The target is primosomal replication protein N from Pelomicrobium.

Target sequence: MNRVLLSGRTAALSPLRRTPAGIPVLDFRIRHGSEQMEAGHVRRVEGEVEAVCVGPLAETIAAAGQGSGARFGGFLANRRQGSSQVVLHVTEFELLKD

Starting antibody Fv, numbered sequentially along each chain: VH: QVQLVQSGSEVKKPGASVTVSCKASGYSLAAVFLHWVRQAPGQGLEWIGWILRKNGETNYGQKFEDRVSMTRETSISTAYMELRSLRSDDTAVYYCLTILYSFGTQESYWGQGTLVTVSS VL: DIQMTQSPSTLSASVGDRVTITCRASQTISFWLAWYQQKPGKAPNILIYKASTLQNGVPARFSGGGSGTEFTLTISGLQPDDFATYYCQQYVVAPLTFGQGTKVEIK

Predicted starting complex, target first:
Amino acid sequence: MNRVLLSGRTAALSPLRRTPAGIPVLDFRIRHGSEQMEAGHVRRVEGEVEAVCVGPLAETIAAAGQGSGARFGGFLANRRQGSSQVVLHVTEFELLKD
Amino acid sequence: QVQLVQSGSEVKKPGASVTVSCKASGYSLAAVFLHWVRQAPGQGLEWIGWILRKNGETNYGQKFEDRVSMTRETSISTAYMELRSLRSDDTAVYYCLTILYSFGTQESYWGQGTLVTVSS
Amino acid sequence: DIQMTQSPSTLSASVGDRVTITCRASQTISFWLAWYQQKPGKAPNILIYKASTLQNGVPARFSGGGSGTEFTLTISGLQPDDFATYYCQQYVVAPLTFGQGTKVEIK
């Protein structure tokens, strides 16, 4: 199972790019903030996650614009073979109200 | 629930212009692109272009670039498509539509259609 | 532009039949293909997106298949409500393009 759900705001939107076949690709970050229960304690969590979206959804995320609040669904993969850096591959996107 | 309501049918003469409106309603209107397509009698669907709700940016099909203008008025949640220099082969039902992405679904919302008839 | 080609243009069938409609793209669209049903005087209604995912509320007798450049819509056990015109559409890139349509008629 490799499934991640994350809410946040889009940040660092790169220019929309295309594969050789013309498929849209968007590289961006998701700025997240929440309160979480960890080991019996409430913890404030803040951070940014590296993200990529491939396909027509990439155009939708780009057009919604930087700073958009949304819920993201996808899977994690290494940035490159042998790297320990992970990127969230976004396959689902839902804009939040406001 | 998103709803797209279009202006009424039009009868025009060749050389005239027509403007079709499309009003959006709904609590969570997250539509980013508003597309326009048309369907001539007995024919298939033809894409005309899109307008971005946020900033008014447009992208027109090559066939229509010289004759179409798309605008929107965000204060009343309404988009407009103007087609100029009308010809008889512009007779068609014109639709606005949007696609909204959500978890586990991809919703397609279409206006009811606007018949434009171009005849002498 | 990506051209979408449907076949057949018209299909005569009886209630209970299994029918298959084919759609071909002029270049790969991966799985970003939708199928629509349209009845006279009405806007199209989406049946399937991502080539094979049924829209909520669509009967299970509809199924979609394929990827890349070749796609199918299958109706298993045709019902009276299914006599309509069907369109495929790619939504991977603008301009959004549609197949020419397939009219499914009662035999």

All structures and outcomes here are computed predictions, and none has been measured.

## Design 1

Problem: In the starting design, the first incumbent, VL Val92 rests against target Ile23. What happens on changing valine 92 to asparagine?

Solution: The design ranks far worse, and no reliable pose emerges. A polar amide is probably a poor partner for isoleucine's hydrocarbon side chain.

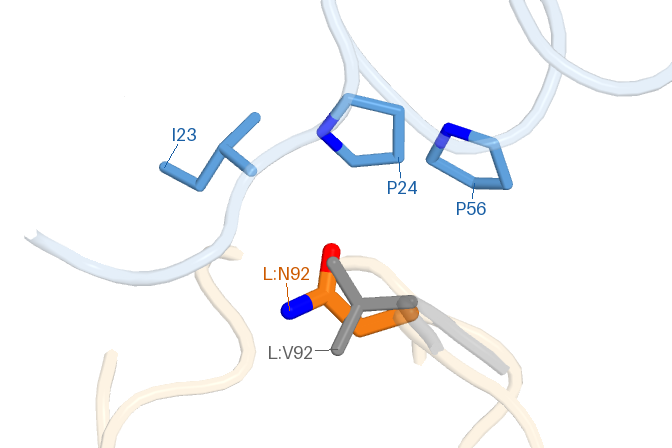
VL valine 92 to asparagine near target Ile23, Pro24 and Pro56, with the old side chain gray, the new one orange and the target blue. The close-ups each come from a single predicted structure, whose polar contacts are dashed; the discussion ignores those that don't recur across predictions.

## Design 2

Problem: VL Trp32 covers target Ile23, Val54, Gly55 and Pro56. How does tryptophan 32 to methionine fare?

Solution: It ranks far lower, and the antibody's placement becomes uncertain. Methionine is hydrophobic but thin and flexible, so it likely cannot replace a flat ring lying across glycine and proline.

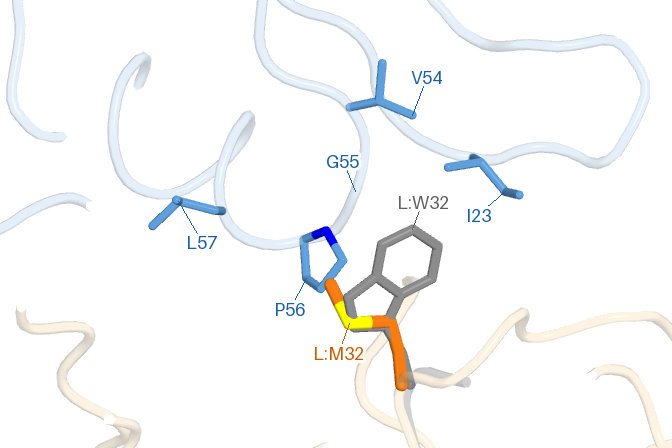
VL tryptophan 32 to methionine, overlaid on the incumbent's pose, with target Ile23 and Val54 to Leu57.

## Design 3

Problem: VH Tyr27 has no stable target contact, VH Val32 grazes target Thr60, and VL Trp32 covers target Ile23 and Val54 to Pro56. What follows from VH tyrosine 27 to glutamine, VH valine 32 to glutamine and VL tryptophan 32 to tyrosine?

Solution: Together they are expected to hurt. With no dependable pose and three simultaneous changes, the cause cannot be assigned.

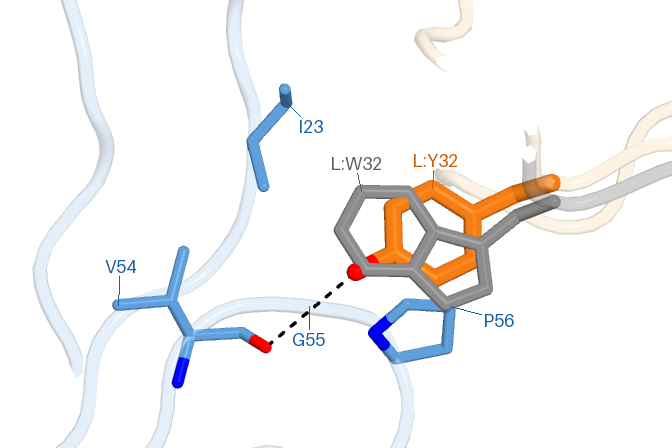
VL tryptophan 32 to tyrosine beside target Ile23, Val54, Gly55 and Pro56.

## Design 4

Problem: VH Leu52, in CDR-H2, sits against target Ala63. What does leucine 52 to valine do?

Solution: The design ranks better and becomes the incumbent. Val52 still meets Ala63, while other contacts adjust. VH Phe33 gains target Thr60, and VL Val92 gains target Pro56. The hydrogen bond to target Glu94 passes from VH Ser102 to the backbone of VH Phe103, which leaves target Phe93. The shorter side chain may let the antibody settle more comfortably against the helix bearing Ala63.

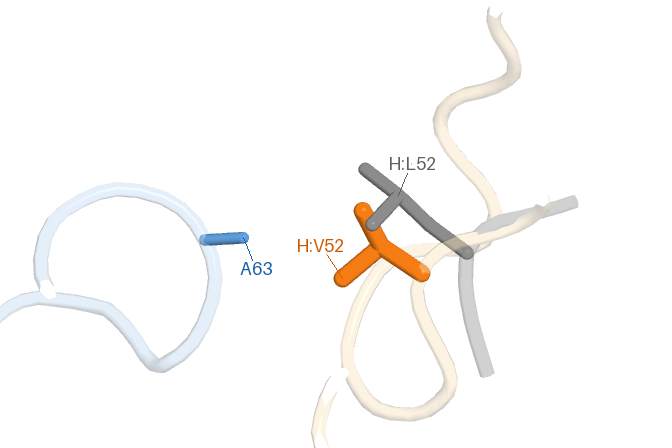
VH leucine 52 to valine opposite target Ala63.

## Design 5

Problem: VH Phe33 contacts target Glu59, Thr60 and Ala63, and VH Ser102 brushes target Phe93 and Glu94. VH Phe103 lies on target Leu5, Arg71, Phe72, Gly73 and Glu92, with its backbone bonded to Glu94. What comes of phenylalanine 33 to tyrosine, serine 102 to leucine and phenylalanine 103 to glutamine?

Solution: The combination is predicted to impair binding severely, and no pose can be trusted. Putting a polar side chain on the broad patch under position 103 is a plausible cause, though it is not tested alone.

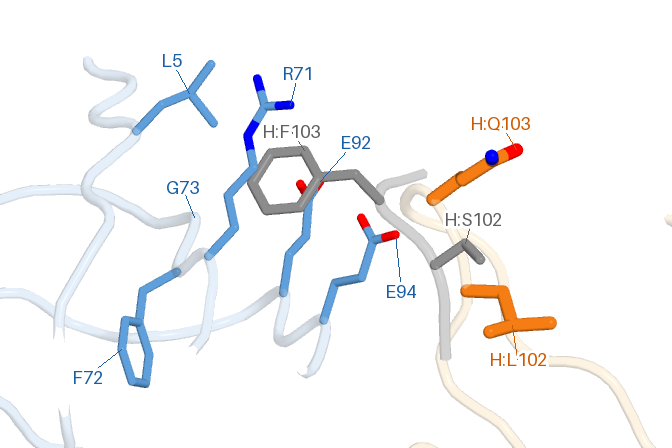
VH phenylalanine 103 to glutamine and serine 102 to leucine, with target Leu5, Arg71, Phe72, Gly73, Glu92 and Glu94.

## Design 6

Problem: VH Lys54 hydrogen-bonds to the backbone of target Ala64. VL Trp32 and Val92 both touch target Ile23 and Pro56, and Trp32 also covers Val54 and Gly55. How do VH lysine 54 to leucine, VL tryptophan 32 to threonine and VL valine 92 to glutamine compare?

Solution: This design ranks far worse and lacks a convincing pose. Leucine cannot make lysine's hydrogen bond, and the VL changes echo designs 1 and 2 by adding polarity at 92 and removing the ring at 32. Any of these could contribute.

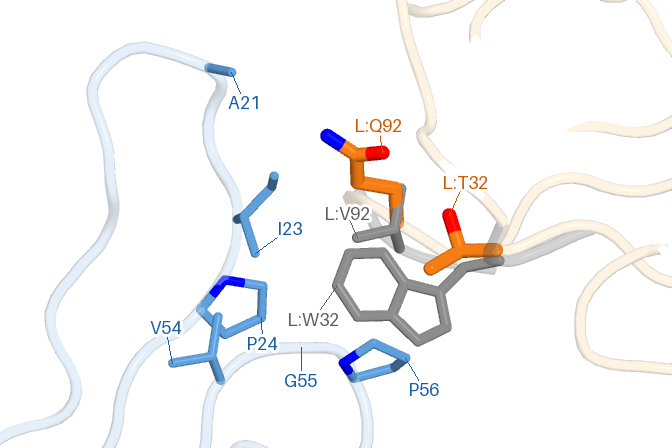
VL valine 92 to glutamine and tryptophan 32 to threonine, overlaid on the incumbent's pose near target Ile23, Val54, Gly55 and Pro56.

## Design 7

Problem: VH Phe33 contacts target Glu59, Thr60 and Ala63. VH Phe103 spans target Leu5, Arg71 to Gly73 and Glu92, and VL Trp32 covers target Ile23 and Val54 to Pro56. What results from VH phenylalanine 33 to leucine, VH phenylalanine 103 to isoleucine and VL tryptophan 32 to tyrosine?

Solution: The design ranks higher, and all three changes enter the incumbent. VL Tyr32 keeps a ring on target Ile23, Gly55 and Pro56 and adds a hydrogen bond to the Val54 backbone. VH Ile103 lies against target Arg71, Phe72, Glu92 and Glu94 and retains the backbone bond to Glu94. VH Leu33 only grazes target Thr60 and Ala63, and VH Lys54 loses its bond to target Ala64.

The new hydrogen bond may help, but the credit cannot be divided. Since VL Tyr32 also appears in design 3, the drop there may stem from the accompanying glutamines.

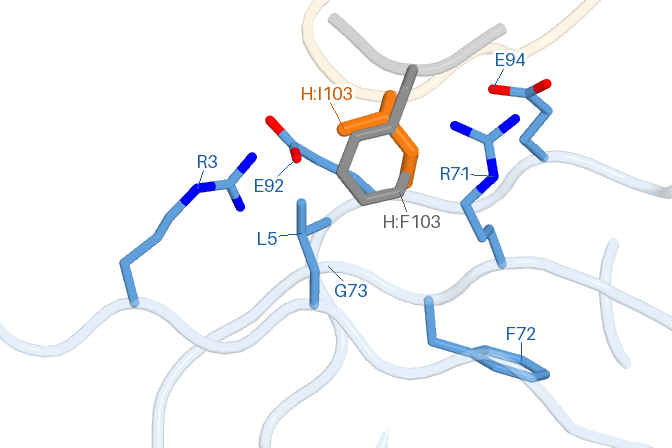
VH phenylalanine 103 to isoleucine among target Arg3, Leu5, Arg71, Phe72, Gly73, Glu92 and Glu94.

## Design 8

Problem: VH Ile103 contacts target Arg71, Phe72, Glu92 and Glu94, the backbone of VH Gly104 bonds to target Glu92, and VL Val92 touches target Ile23. What is the effect of VH isoleucine 103 to methionine, VH glycine 104 to arginine and VL valine 92 to arginine?

Solution: The design falls far below the incumbent, with no credible pose. Arginine might seem suited to target Glu92, but replacing glycine could crowd or bend the loop. The other arginine brings a charge to a hydrophobic site. Neither explanation is isolated.

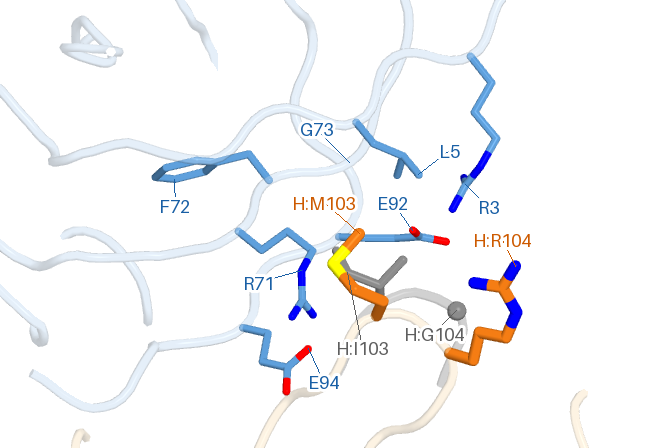
VH isoleucine 103 to methionine and glycine 104 to arginine near target Arg71, Phe72, Glu92 and Glu94.

## Design 9

Problem: VH Gly104 bonds through its backbone to target Glu92. VL Tyr32 covers target Ile23, Gly55 and Pro56 and bonds to Val54, while VL Val92 touches Ile23. Where do VH glycine 104 to tyrosine, VL tyrosine 32 to arginine and VL valine 92 to aspartate leave the design?

Solution: It ranks far lower, and its pose is unresolved. Two charges replace side chains that faced a largely nonpolar patch, and a bulky ring replaces glycine. Each could be disruptive.

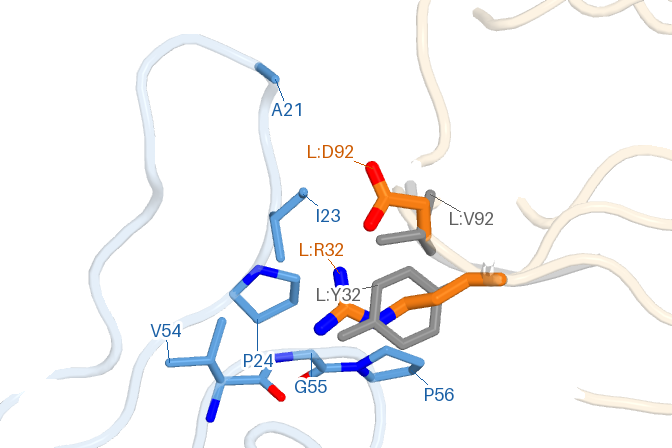
VL tyrosine 32 to arginine and valine 92 to aspartate, overlaid on the incumbent's pose near target Ile23, Val54, Gly55 and Pro56.

## Design 10

Problem: VH Tyr27 now leans on target Lys97, VH Tyr101 on target Leu57 and Thr60, and VL Tyr91 on target Pro56. What about VH tyrosine 27 to serine, VH tyrosine 101 to methionine and VL tyrosine 91 to phenylalanine?

Solution: These changes are expected to hurt. VL Phe91 keeps Pro56, but VH Met101 holds only Leu57 and VH Ser27 has no lasting contact. Losing Thr60 and Lys97 may account for the decline.

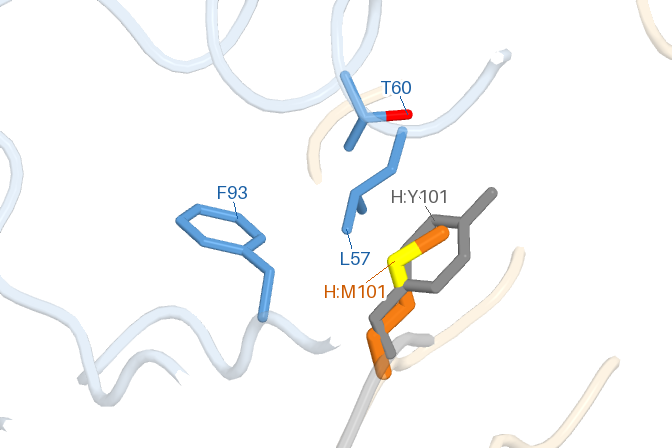
VH tyrosine 101 to methionine with target Leu57, Thr60 and Phe93.

## Design 11

Problem: VH Tyr27 meets target Lys97, VH Leu29 skims target Leu95, and VL Gln27 skims target Ala21. How do VH tyrosine 27 to phenylalanine, VH leucine 29 to isoleucine and VL glutamine 27 to lysine rank?

Solution: They rank far worse. None of the new residues holds a contact, and the unchanged VH Val32 loses target Thr60, Ala63 and Ala64. VH Leu33 gains target Ala63 and VH Trp50 gains target Glu59, apparently without compensating. These conservative changes may have reshaped CDR-H1 and pulled Val32 off the helix.

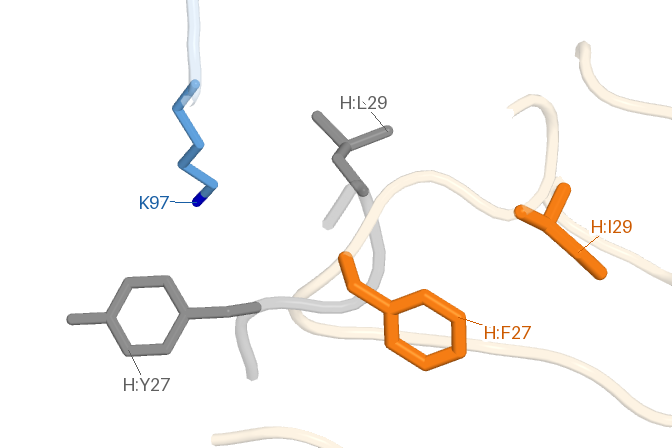
VH tyrosine 27 to phenylalanine and leucine 29 to isoleucine near target Lys97.

## Design 12

Problem: VH Tyr27 touches target Lys97, and VH Ser102 brushes target Phe93 and Glu94. VL Tyr32 covers target Ile23, Gly55 and Pro56 and bonds to Val54. What follows from VH tyrosine 27 to leucine, VH serine 102 to asparagine and VL tyrosine 32 to phenylalanine?

Solution: Binding is predicted to be greatly impaired, and the pose moves. VL Phe32, lacking the hydroxyl, loses the Val54 bond and also leaves Ile23. VH Leu27 has no stable contact, and VH Val32 again loses target Thr60, Ala63 and Ala64.

VH Asn102 does meet target Glu94, VH Leu33 reaches target Glu59, and VH Arg53 contacts target Ala63 and bonds to the Ala64 backbone. The lost anchors probably matter more than these gains.

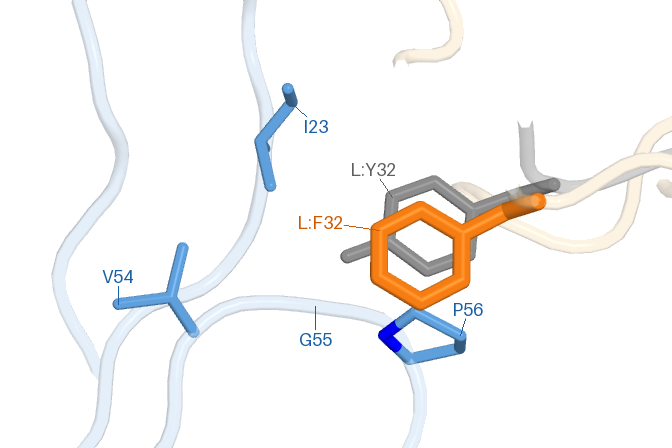
VL tyrosine 32 to phenylalanine beside target Ile23, Val54, Gly55 and Pro56.

## Design 13

Problem: VH Tyr101 lies on target Leu57 and Thr60, VH Ser102 brushes target Phe93 and Glu94, and VL Val93 touches target Gly22. What comes of VH tyrosine 101 to leucine, VH serine 102 to arginine and VL valine 93 to isoleucine?

Solution: The trio is predicted to improve binding, and this design takes over as incumbent. VH Arg102 lies against Glu94 and forms a salt bridge with it. VH Leu101 trades Leu57 for Phe93 and, unlike methionine in design 10, keeps Thr60. VL Ile93 stays on Gly22. The charge pair is an appealing explanation, though the hydrophobic changes may share the credit.

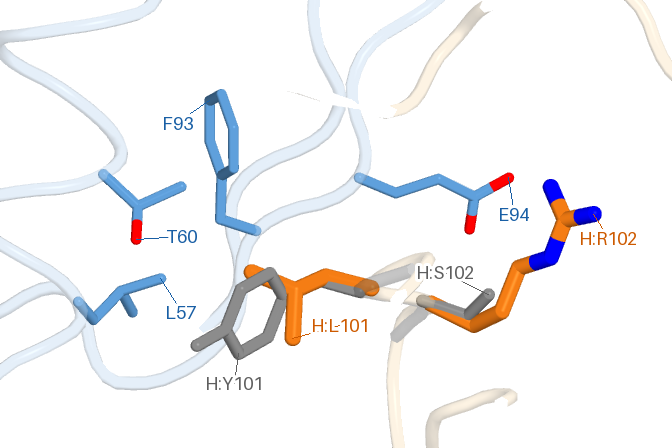
VH tyrosine 101 to leucine and serine 102 to arginine, with target Leu57, Thr60, Phe93 and Glu94.

## Design 14

Problem: VH Ala30 grazes target Leu95, while VH Ser28 and VL Gln55 have no persistent contact. What do VH serine 28 to asparagine, VH alanine 30 to threonine and VL glutamine 55 to leucine do?

Solution: The design ranks about level, so the incumbent stays. VH Thr30 reaches target Leu95, Leu96 and Lys97, and the other two residues remain out of steady contact. Extra contact near the target's C-terminus brings no evident gain here.

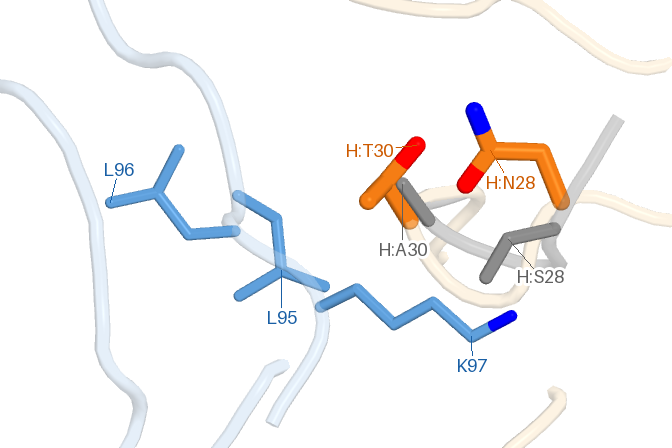
VH alanine 30 to threonine and serine 28 to asparagine near target Leu95, Leu96 and Lys97.

## Design 15

Problem: VH Ala30 grazes target Leu95, VH Val32 rests on target Thr60, Ala63 and Ala64, and VH Lys54 skims target Ala64 and Ser68. How do alanine 30 to asparagine, valine 32 to glycine and lysine 54 to glutamate fare?

Solution: The design ranks far lower and yields no reliable pose. Glycine removes the side chain that rested on the helix, recalling the contacts lost in designs 11 and 12. The charge reversal at 54 or the asparagine could also contribute.

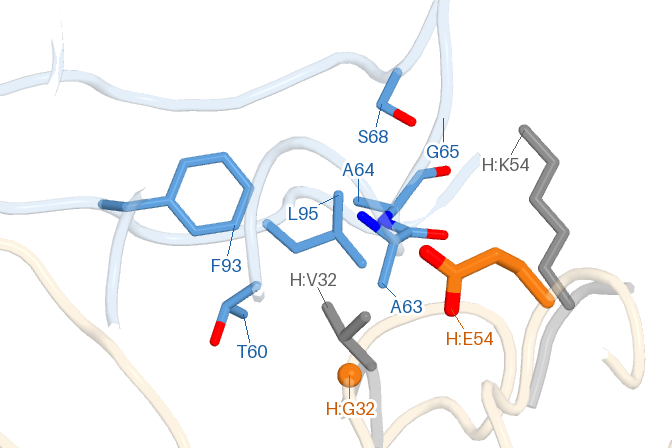
VH valine 32 to glycine and lysine 54 to glutamate, overlaid on the incumbent's pose near target Thr60, Ala63, Ala64 and Ser68.

## What the predictions favor

Design 13 is the best overall, ranking far above the start with a confidently predicted interface. It carries VH Leu33, Val52, Leu101, Arg102 and Ile103, plus VL Tyr32 and Ile93.

Final sequence: VH: QVQLVQSGSEVKKPGASVTVSCKASGYSLAAVLLHWVRQAPGQGLEWIGWIVRKNGETNYGQKFEDRVSMTRETSISTAYMELRSLRSDDTAVYYCLTILLRIGTQESYWGQGTLVTVSS VL: DIQMTQSPSTLSASVGDRVTITCRASQTISFYLAWYQQKPGKAPNILIYKASTLQNGVPARFSGGGSGTEFTLTISGLQPDDFATYYCQQYVIAPLTFGQGTKVEIK

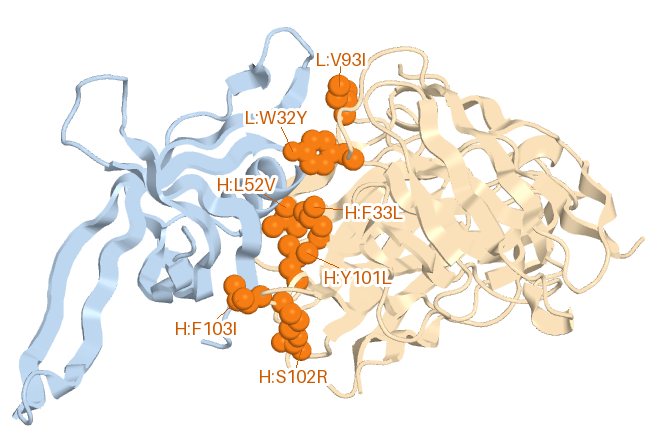
The final complex, with the target pale blue, the antibody pale orange and side chains that differ from the start as orange spheres.

On the target helix at Thr60, Ala63 and Ala64, the predictions favor compact hydrophobic side chains: VH Val32 and Val52, with VH Leu101 bridging to target Phe93. Valine at 52 is the only gain traced to a single change.

Along the target strands, they favor a positive VH Arg102 opposite Glu94 and a hydrophobic VH Ile103 against Arg71, Phe72, Glu92 and Glu94. The backbones of VH Ile103 and Gly104 hydrogen-bond to target Glu94 and Glu92, respectively.

Around target Gly22, Ile23 and Val54 to Pro56, they favor rings and branched nonpolar residues. VL Tyr32 covers Gly55 and Pro56 and bonds to the Val54 backbone, VL Tyr91 meets Pro56, and VL Val92 and Ile93 cover Ile23 and Gly22.

The clearest things to avoid are a polar residue at VL 92 and loss of the ring at VL 32, each supported by a single change. Combined changes also argue, less directly, against bulk at VH 104, a polar side chain at VH 103, replacing VH Tyr27, and anything that takes VH Val32 off the helix.